Side-chain swaps in a minibinder against an archease domain-containing protein

Target, from Methanocorpusculaceae: MVFEELEHTADIRMRISAPDLSSLFSESGFALAKILYGAYPLEPSTDSFPIHAEGKDREELIVNFLSELLFLTETEYLIPQKFTLSVGDSVSGTVEGVLFDREKHAGGTGVKGISYSGLSLTRTKTGYELIIIFDI

Starting minibinder, 70 residues: DRDERLENAFEKYFRLIENSPDITEEDYEEAQSLYDEFQSIDDDEEDGYELRRELLREFLSFYRKYFRRR

In silico complex, binder last:
């Protein structure tokens, strides 16, 4: 063999839209979960976890929120099913879900972190739009 | 088991830092110190799991600062 392609992964860039900030954060959480676990069906939750994050602006707030969610997926094996969030100067609420079971759930792609590169969270006529990169 | 999950998560991020081509000696020493502290806590002691969980959170805070600079 003269050459071969080496395994590599590229970061994942997403556009996420929602009518309000609470829905934007929830959809962003589902986006992270989809990377981690692939497309997964929703099912009745068996567990509930508090989630809280702070930030100096909305961009830092969404990054810290997603970092907290990533923490829960890694420490609790959480697969999110429902977010109940209050978003203002901080984000607080609960994430309900089921716990990852290798015999039942498919894996996806590991996430190393949430990138600030190219990050934007903007108000639109119909709500909000987030452009964000997940580093894999 | 929940303690194994904490250990697996800590090892994942420690390996990511350890294998980074841009890591400074100072940052590596800090990462190692946090990892050593995590390993020193007996998961059977009172509040051991919660202490180790909070150390993992502190380690991830350190990791995110490093990663943010990229």

The site combined a helical stretch of the target, including Glu68, Phe71, Glu74, Thr75 and Glu76, with strand and loop residues from Val111 to Tyr116 and at Asp135. Binder helix 1 lay against Glu74, Thr75 and Tyr77. In binder helix 3, Arg53, Leu56, Arg57 and Leu60 gathered around target Phe71, while later residues reached the strands. All structures and binding effects described here were predicted, and none was measured. Every swap refers to a binder residue.

1. The opening round combined Arg5→Ile, Ala9→Val, Phe67→His and Arg68→Gln, and came out ahead of the start in the prediction, becoming the running best. In helix 1, Ile5 traded a hydrogen bond to the target Thr75 backbone for packing against that residue, and Val9 newly reached Glu74. In helix 3, His67 gave up contact with target Asp135, while Gln68 stayed against Tyr116 and hydrogen-bonded to the Ile114 backbone. Binder Arg64 also gained a salt bridge to target Glu74. No single swap could be credited.

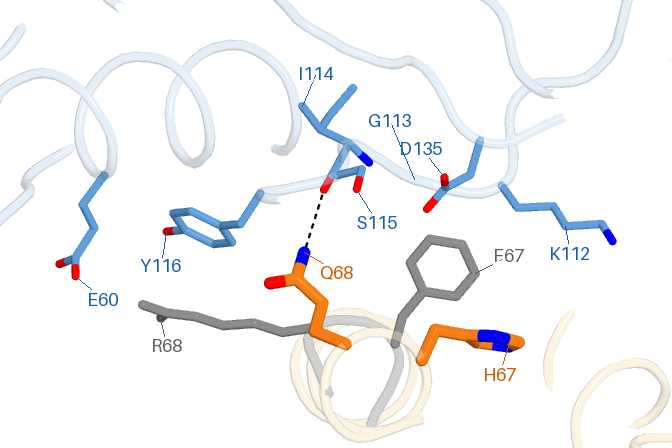
Arg68→Gln and Phe67→His near target Ile114, Tyr116 and Asp135, with old side chains gray, new ones orange and target residues blue. The close-ups each come from a single predicted structure, whose polar contacts are dashed; the text counts only contacts that most of the models share.

2. Arg64→Phe, in helix 3, ranked worse than the running best and was dropped. Arginine had paired with target Glu74 and hydrogen-bonded to the Lys112 backbone. The ring could do neither, although it lay against Ser67, Leu70, Gly113 and Ile114, and binder Gln68 lost its bond to Ile114. In this background, the new packing apparently did not compensate.

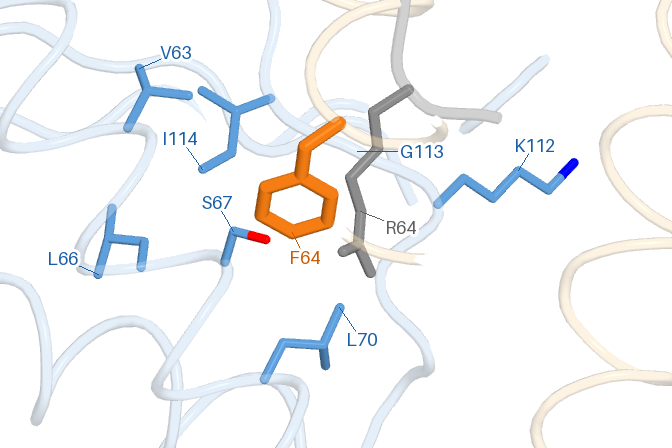
Arg64→Phe among target Ser67, Leu70, Gly113 and Ile114.

3. Tyr66→Trp was predicted to be beneficial and was carried forward. Neither side chain at this helix 3 position touched the target consistently, so the contacts did not explain the gain.

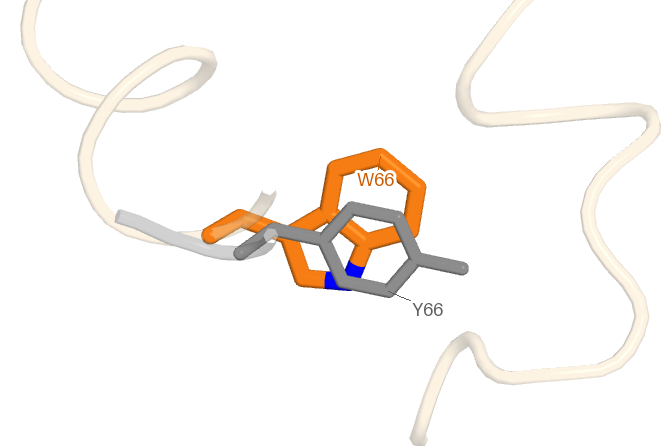
Tyr66→Trp, with no target residue near enough to be drawn.

4. Together, Leu6→Gln, Arg64→Leu, His67→Tyr and Gln68→Asn were predicted to be neutral, and the running best stood. Gln6 lost leucine's contact with target Thr75, and Leu64 rested on Ser67 without the Glu74 salt bridge. Tyr67, however, met target Lys112 and Gly113 and hydrogen-bonded to Asp135, while the Asn68 amide preserved the backbone bonds to Ile114 and Tyr116. Gains and losses may have cancelled.

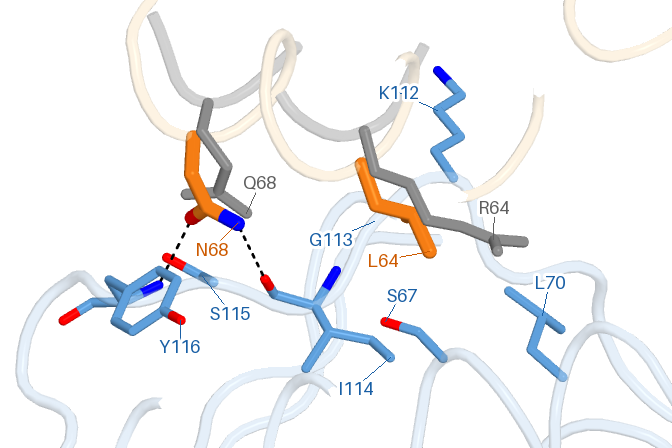
Gln68→Asn and Arg64→Leu beside target Ser67, Ile114 and Tyr116.

5. Arg64→Phe, now alongside binder Trp66, ranked about level with the running best and was not kept. The ring again exchanged the target Glu74 salt bridge for packing, here on Ser67, Leu70 and Gly113. Read with round 2, this suggested that phenylalanine offered no advantage, but also that the salt bridge was dispensable.

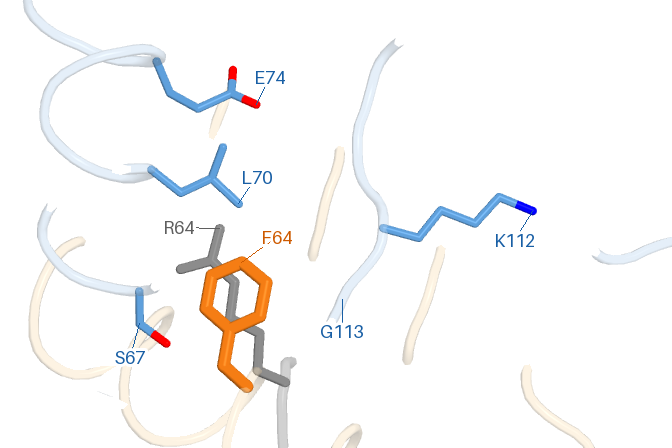
Arg64→Phe near target Ser67, Leu70 and Glu74.

6. Ile5→Met with Leu56→Gln produced a large predicted loss and was discarded. Ile5 had rested against target Thr75 and Tyr77, and Leu56 against Phe71. The variant could not be placed reliably, leaving its contacts unknown. A polar amide may have covered the Phe71 ring poorly, but the swaps were not tested separately.

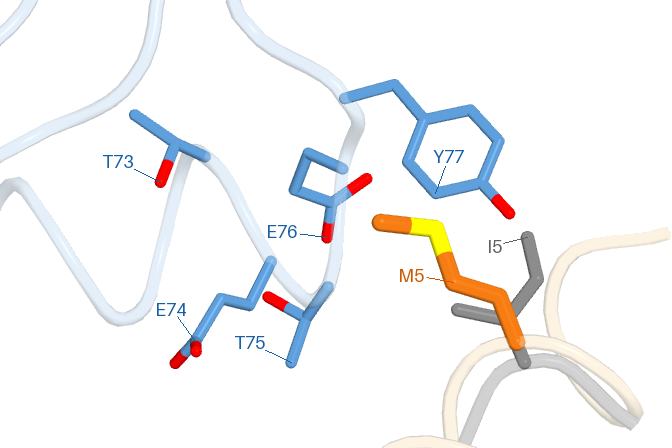
Ile5→Met, overlaid on the earlier design's pose, near target Thr75 and Tyr77.

7. Arg57→Phe, in helix 3, came out far behind in the prediction and was rejected. Arginine had both lain against target Phe71 and formed a salt bridge with Glu68. No dependable binding geometry emerged for the variant, possibly because a neutral ring could not serve the neighbouring carboxylate.

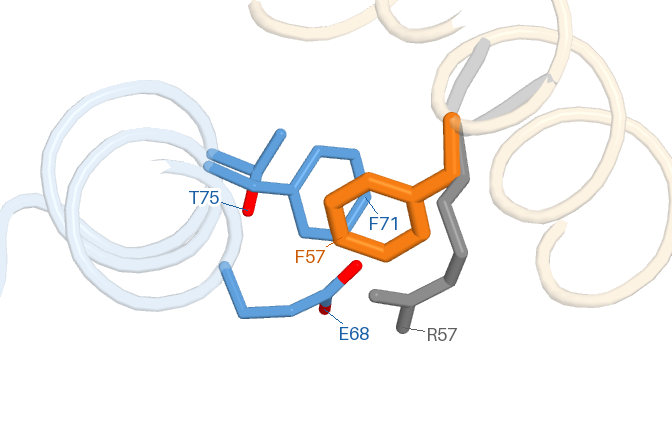
Arg57→Phe, overlaid on the earlier pose, beside target Glu68 and Phe71.

8. The combination of Leu6→Phe, Tyr13→Ala, Arg53→Met and Arg64→Gln ranked far worse and was set aside. It removed the groups through which Tyr13 had hydrogen-bonded to target Glu74, Arg53 had paired with Glu76, and Arg64 with Glu74. It also enlarged the side chain facing Thr75. Leaving the glutamates without partners was a plausible cause, though the variant's placement was uncertain and no swap was isolated.

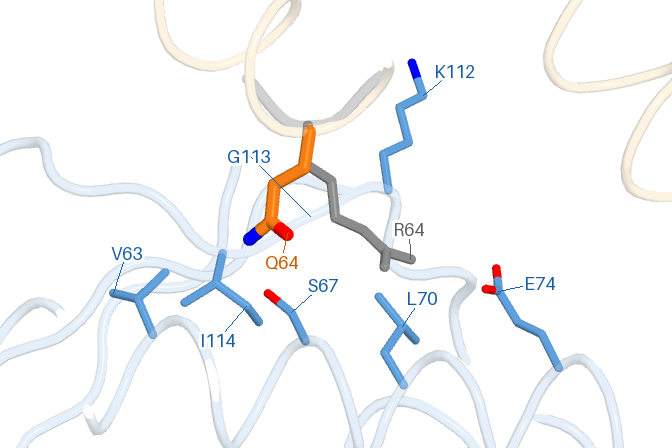
Arg64→Gln, superimposed on the earlier pose, near target Ser67, Leu70 and Glu74.

9. Val9→Phe was predicted to be strongly deleterious, so valine stayed. That compact side chain had fitted against target Glu74. The bulky ring may have had no room between helix 1 and the target, although the modelled complex was too uncertain to show this.

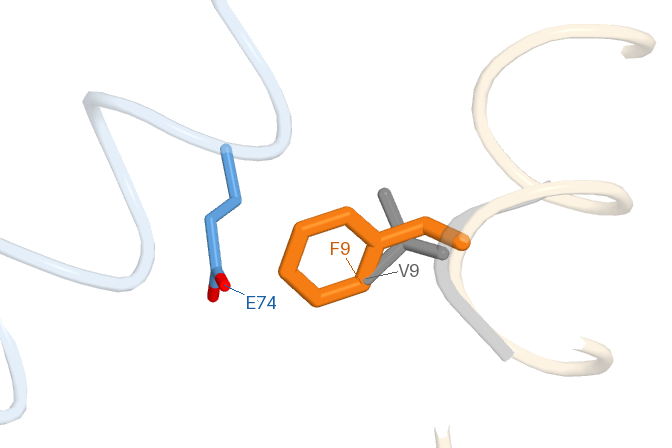
Val9→Phe, overlaid on the earlier pose, next to target Glu74.

10. Lys12→Leu with Arg64→Met left the ranking essentially unchanged and was not adopted. Lys12, in helix 1, had only grazed target Glu74, and leucine made no lasting contact. Met64 gave up the Glu74 salt bridge but settled against Ser67, Gly113 and Ile114, again suggesting that position 64 could accept a nonpolar side chain.

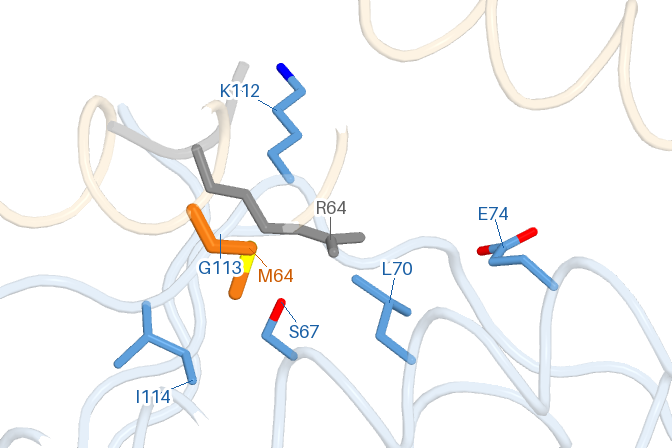
Arg64→Met among target Ser67, Glu74, Gly113 and Ile114.

11. Pairing Arg53→Gln with Arg64→Gly brought a large predicted loss, and neither was retained. The swaps removed the charges that had paired with target Glu76 and Glu74, and the binder no longer had a well-defined position. Because other variants had tolerated losing Arg64, the likelier causes were the change at Arg53, which had also touched Phe71, or glycine's tendency to destabilize helices.

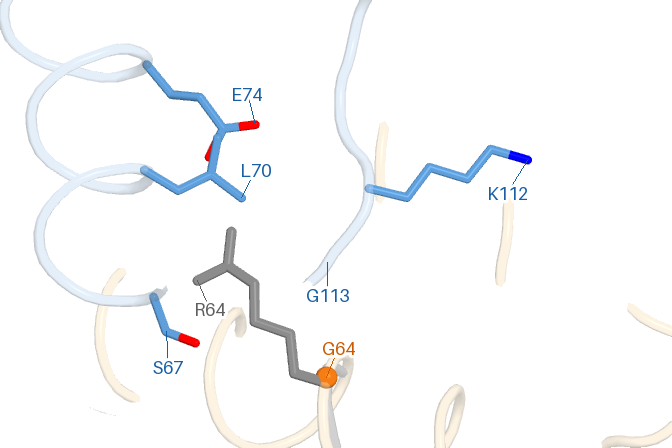
Arg64→Gly, superimposed on the earlier pose, near target Leu70 and Glu74.

12. Lys12→Ser, Leu56→Glu, Tyr63→Gln and Arg64→Lys together fell far behind the running best in the prediction and were discarded. Lys12 and Tyr63 had only brushed the target, and Lys64 kept a positive charge. Leu56, however, had covered target Phe71, where a carboxylate would face a nonpolar ring in acidic surroundings. That explanation remained tentative, given the simultaneous swaps and the lack of a trustworthy pose.

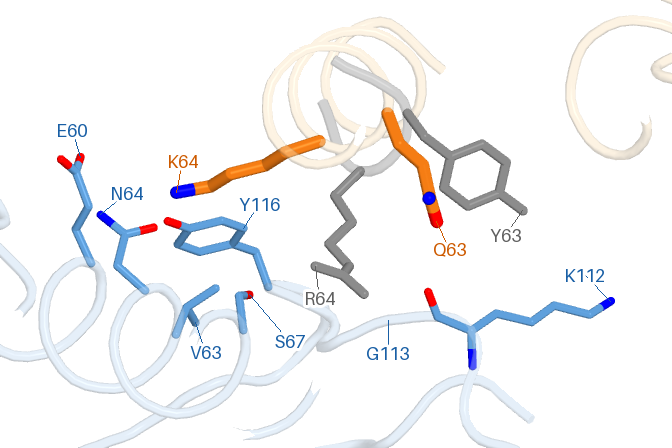
Arg64→Lys and Tyr63→Gln, overlaid on the earlier pose, near target Ser67 and Lys112.

13. Arg57→Tyr ranked far worse, and arginine remained. As in round 7, the variant could not be positioned with confidence. An added hydroxyl apparently did not let a ring replace the long, charged side chain that had served both target Glu68 and Phe71.

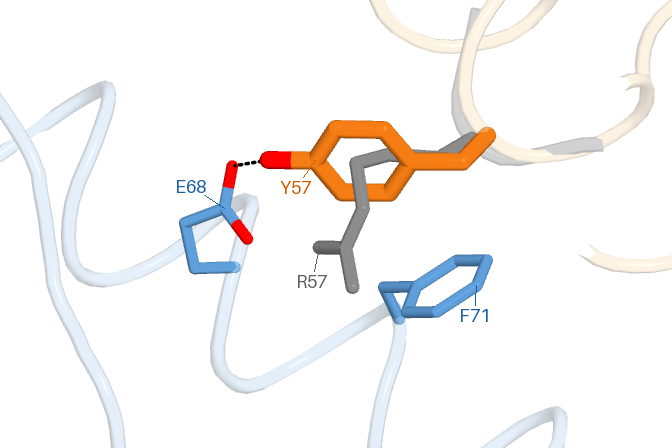
Arg57→Tyr beside target Glu68 and Phe71.

14. Leu6→Phe with Arg53→Met was predicted to be highly deleterious and was dropped. Phe6 still touched target Thr75, but Met53 lost the Glu76 salt bridge and scarcely reached Phe71. Binder Arg64 and Gln68 also lost their bonds to target Glu74 and Ile114, respectively. The contacts pointed to position 53, without excluding a cost from Phe6.

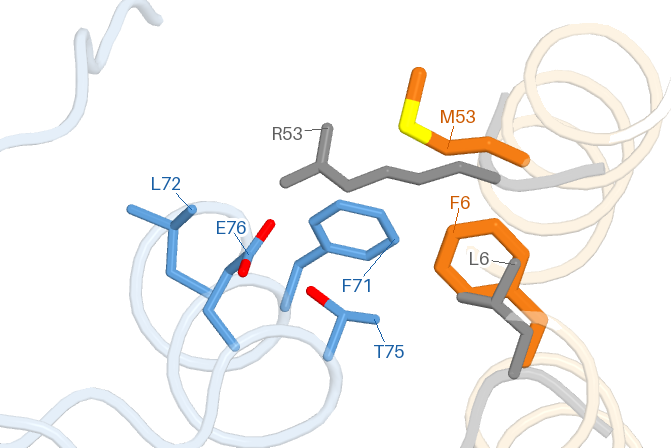
Arg53→Met and Leu6→Phe near target Phe71, Thr75 and Glu76.

15. Arg15→Ser with Tyr63→Trp yielded a predicted gain and became the running best. Position 15, in helix 1, had no persistent target contact before or after. In helix 3, tryptophan packed against target Lys112, which tyrosine had only skimmed. The broader ring may have covered more of the lysine's aliphatic chain, though Ser15 could also have contributed.

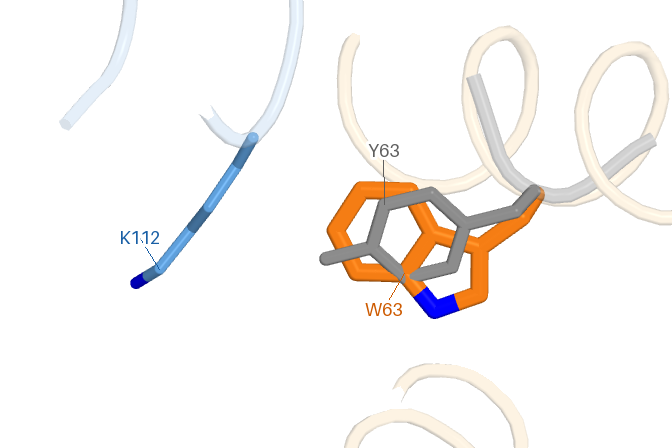
Tyr63→Trp next to target Lys112.

16. Tyr13→Arg, Arg53→Asp, Leu56→Trp and Arg64→His jointly ranked far worse and were not kept. Tyr13 had hydrogen-bonded to target Glu74, Arg53 and Leu56 had lain against Phe71, and Arg64 by then only grazed Ser67. The new contacts could not be resolved. Repulsion between Asp53 and target Glu76, crowding by Trp56 and loss of the tyrosine were all possible causes.

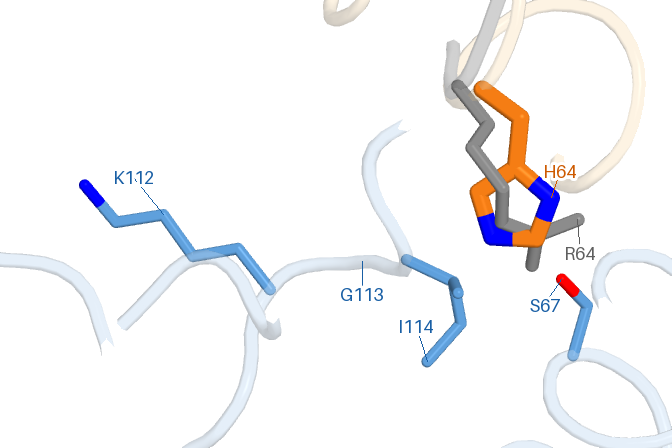
Arg64→His, overlaid on the earlier pose, near target Ser67 and Gly113.

The best design overall came from round 15 and carried Arg5→Ile, Ala9→Val, Arg15→Ser, Tyr63→Trp, Tyr66→Trp, Phe67→His and Arg68→Gln. It ranked far better than the start, and its interface was predicted with confidence.

Final sequence: DRDEILENVFEKYFSLIENSPDITEEDYEEAQSLYDEFQSIDDDEEDGYELRRELLREFLSFWRKWHQRR

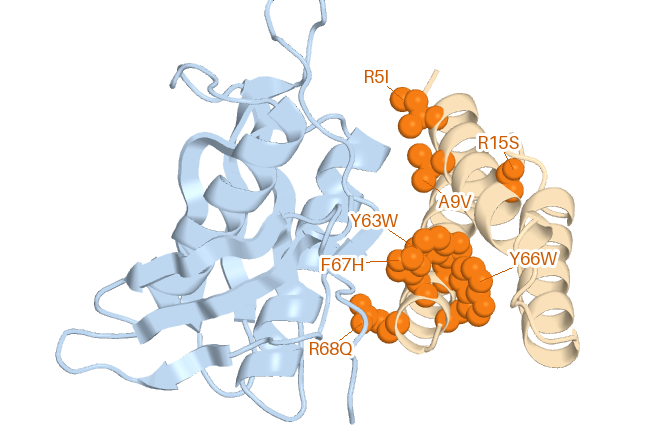
The final complex, with the target pale blue, the binder pale orange and side chains that differ from the start as orange spheres.

The predictions favored a binder that covered target Phe71 while pairing with the glutamates around it. In helix 3, this meant arginines at 53 and 57, reaching Glu76 and Glu68, and leucines at 56 and 60. The evidence was most direct for Arg57, since positions 53 and 56 changed only in combinations and Leu60 was never varied. In helix 1, the favored arrangement set aliphatic Ile5, Leu6 and a compact Val9 against target Glu74, Thr75 and Tyr77, with Tyr13 hydrogen-bonding to Glu74.

Toward the strands, the best-ranked design placed tryptophan at 63 against target Lys112 and an amide at 68 against the Ile114 and Tyr116 backbone. Trp66 helped without an evident contact, and position 64 was comparatively tolerant. The predictions disfavored aromatic rings at 57, phenylalanine at 9, and every combination that replaced Arg53, Leu56 or Tyr13.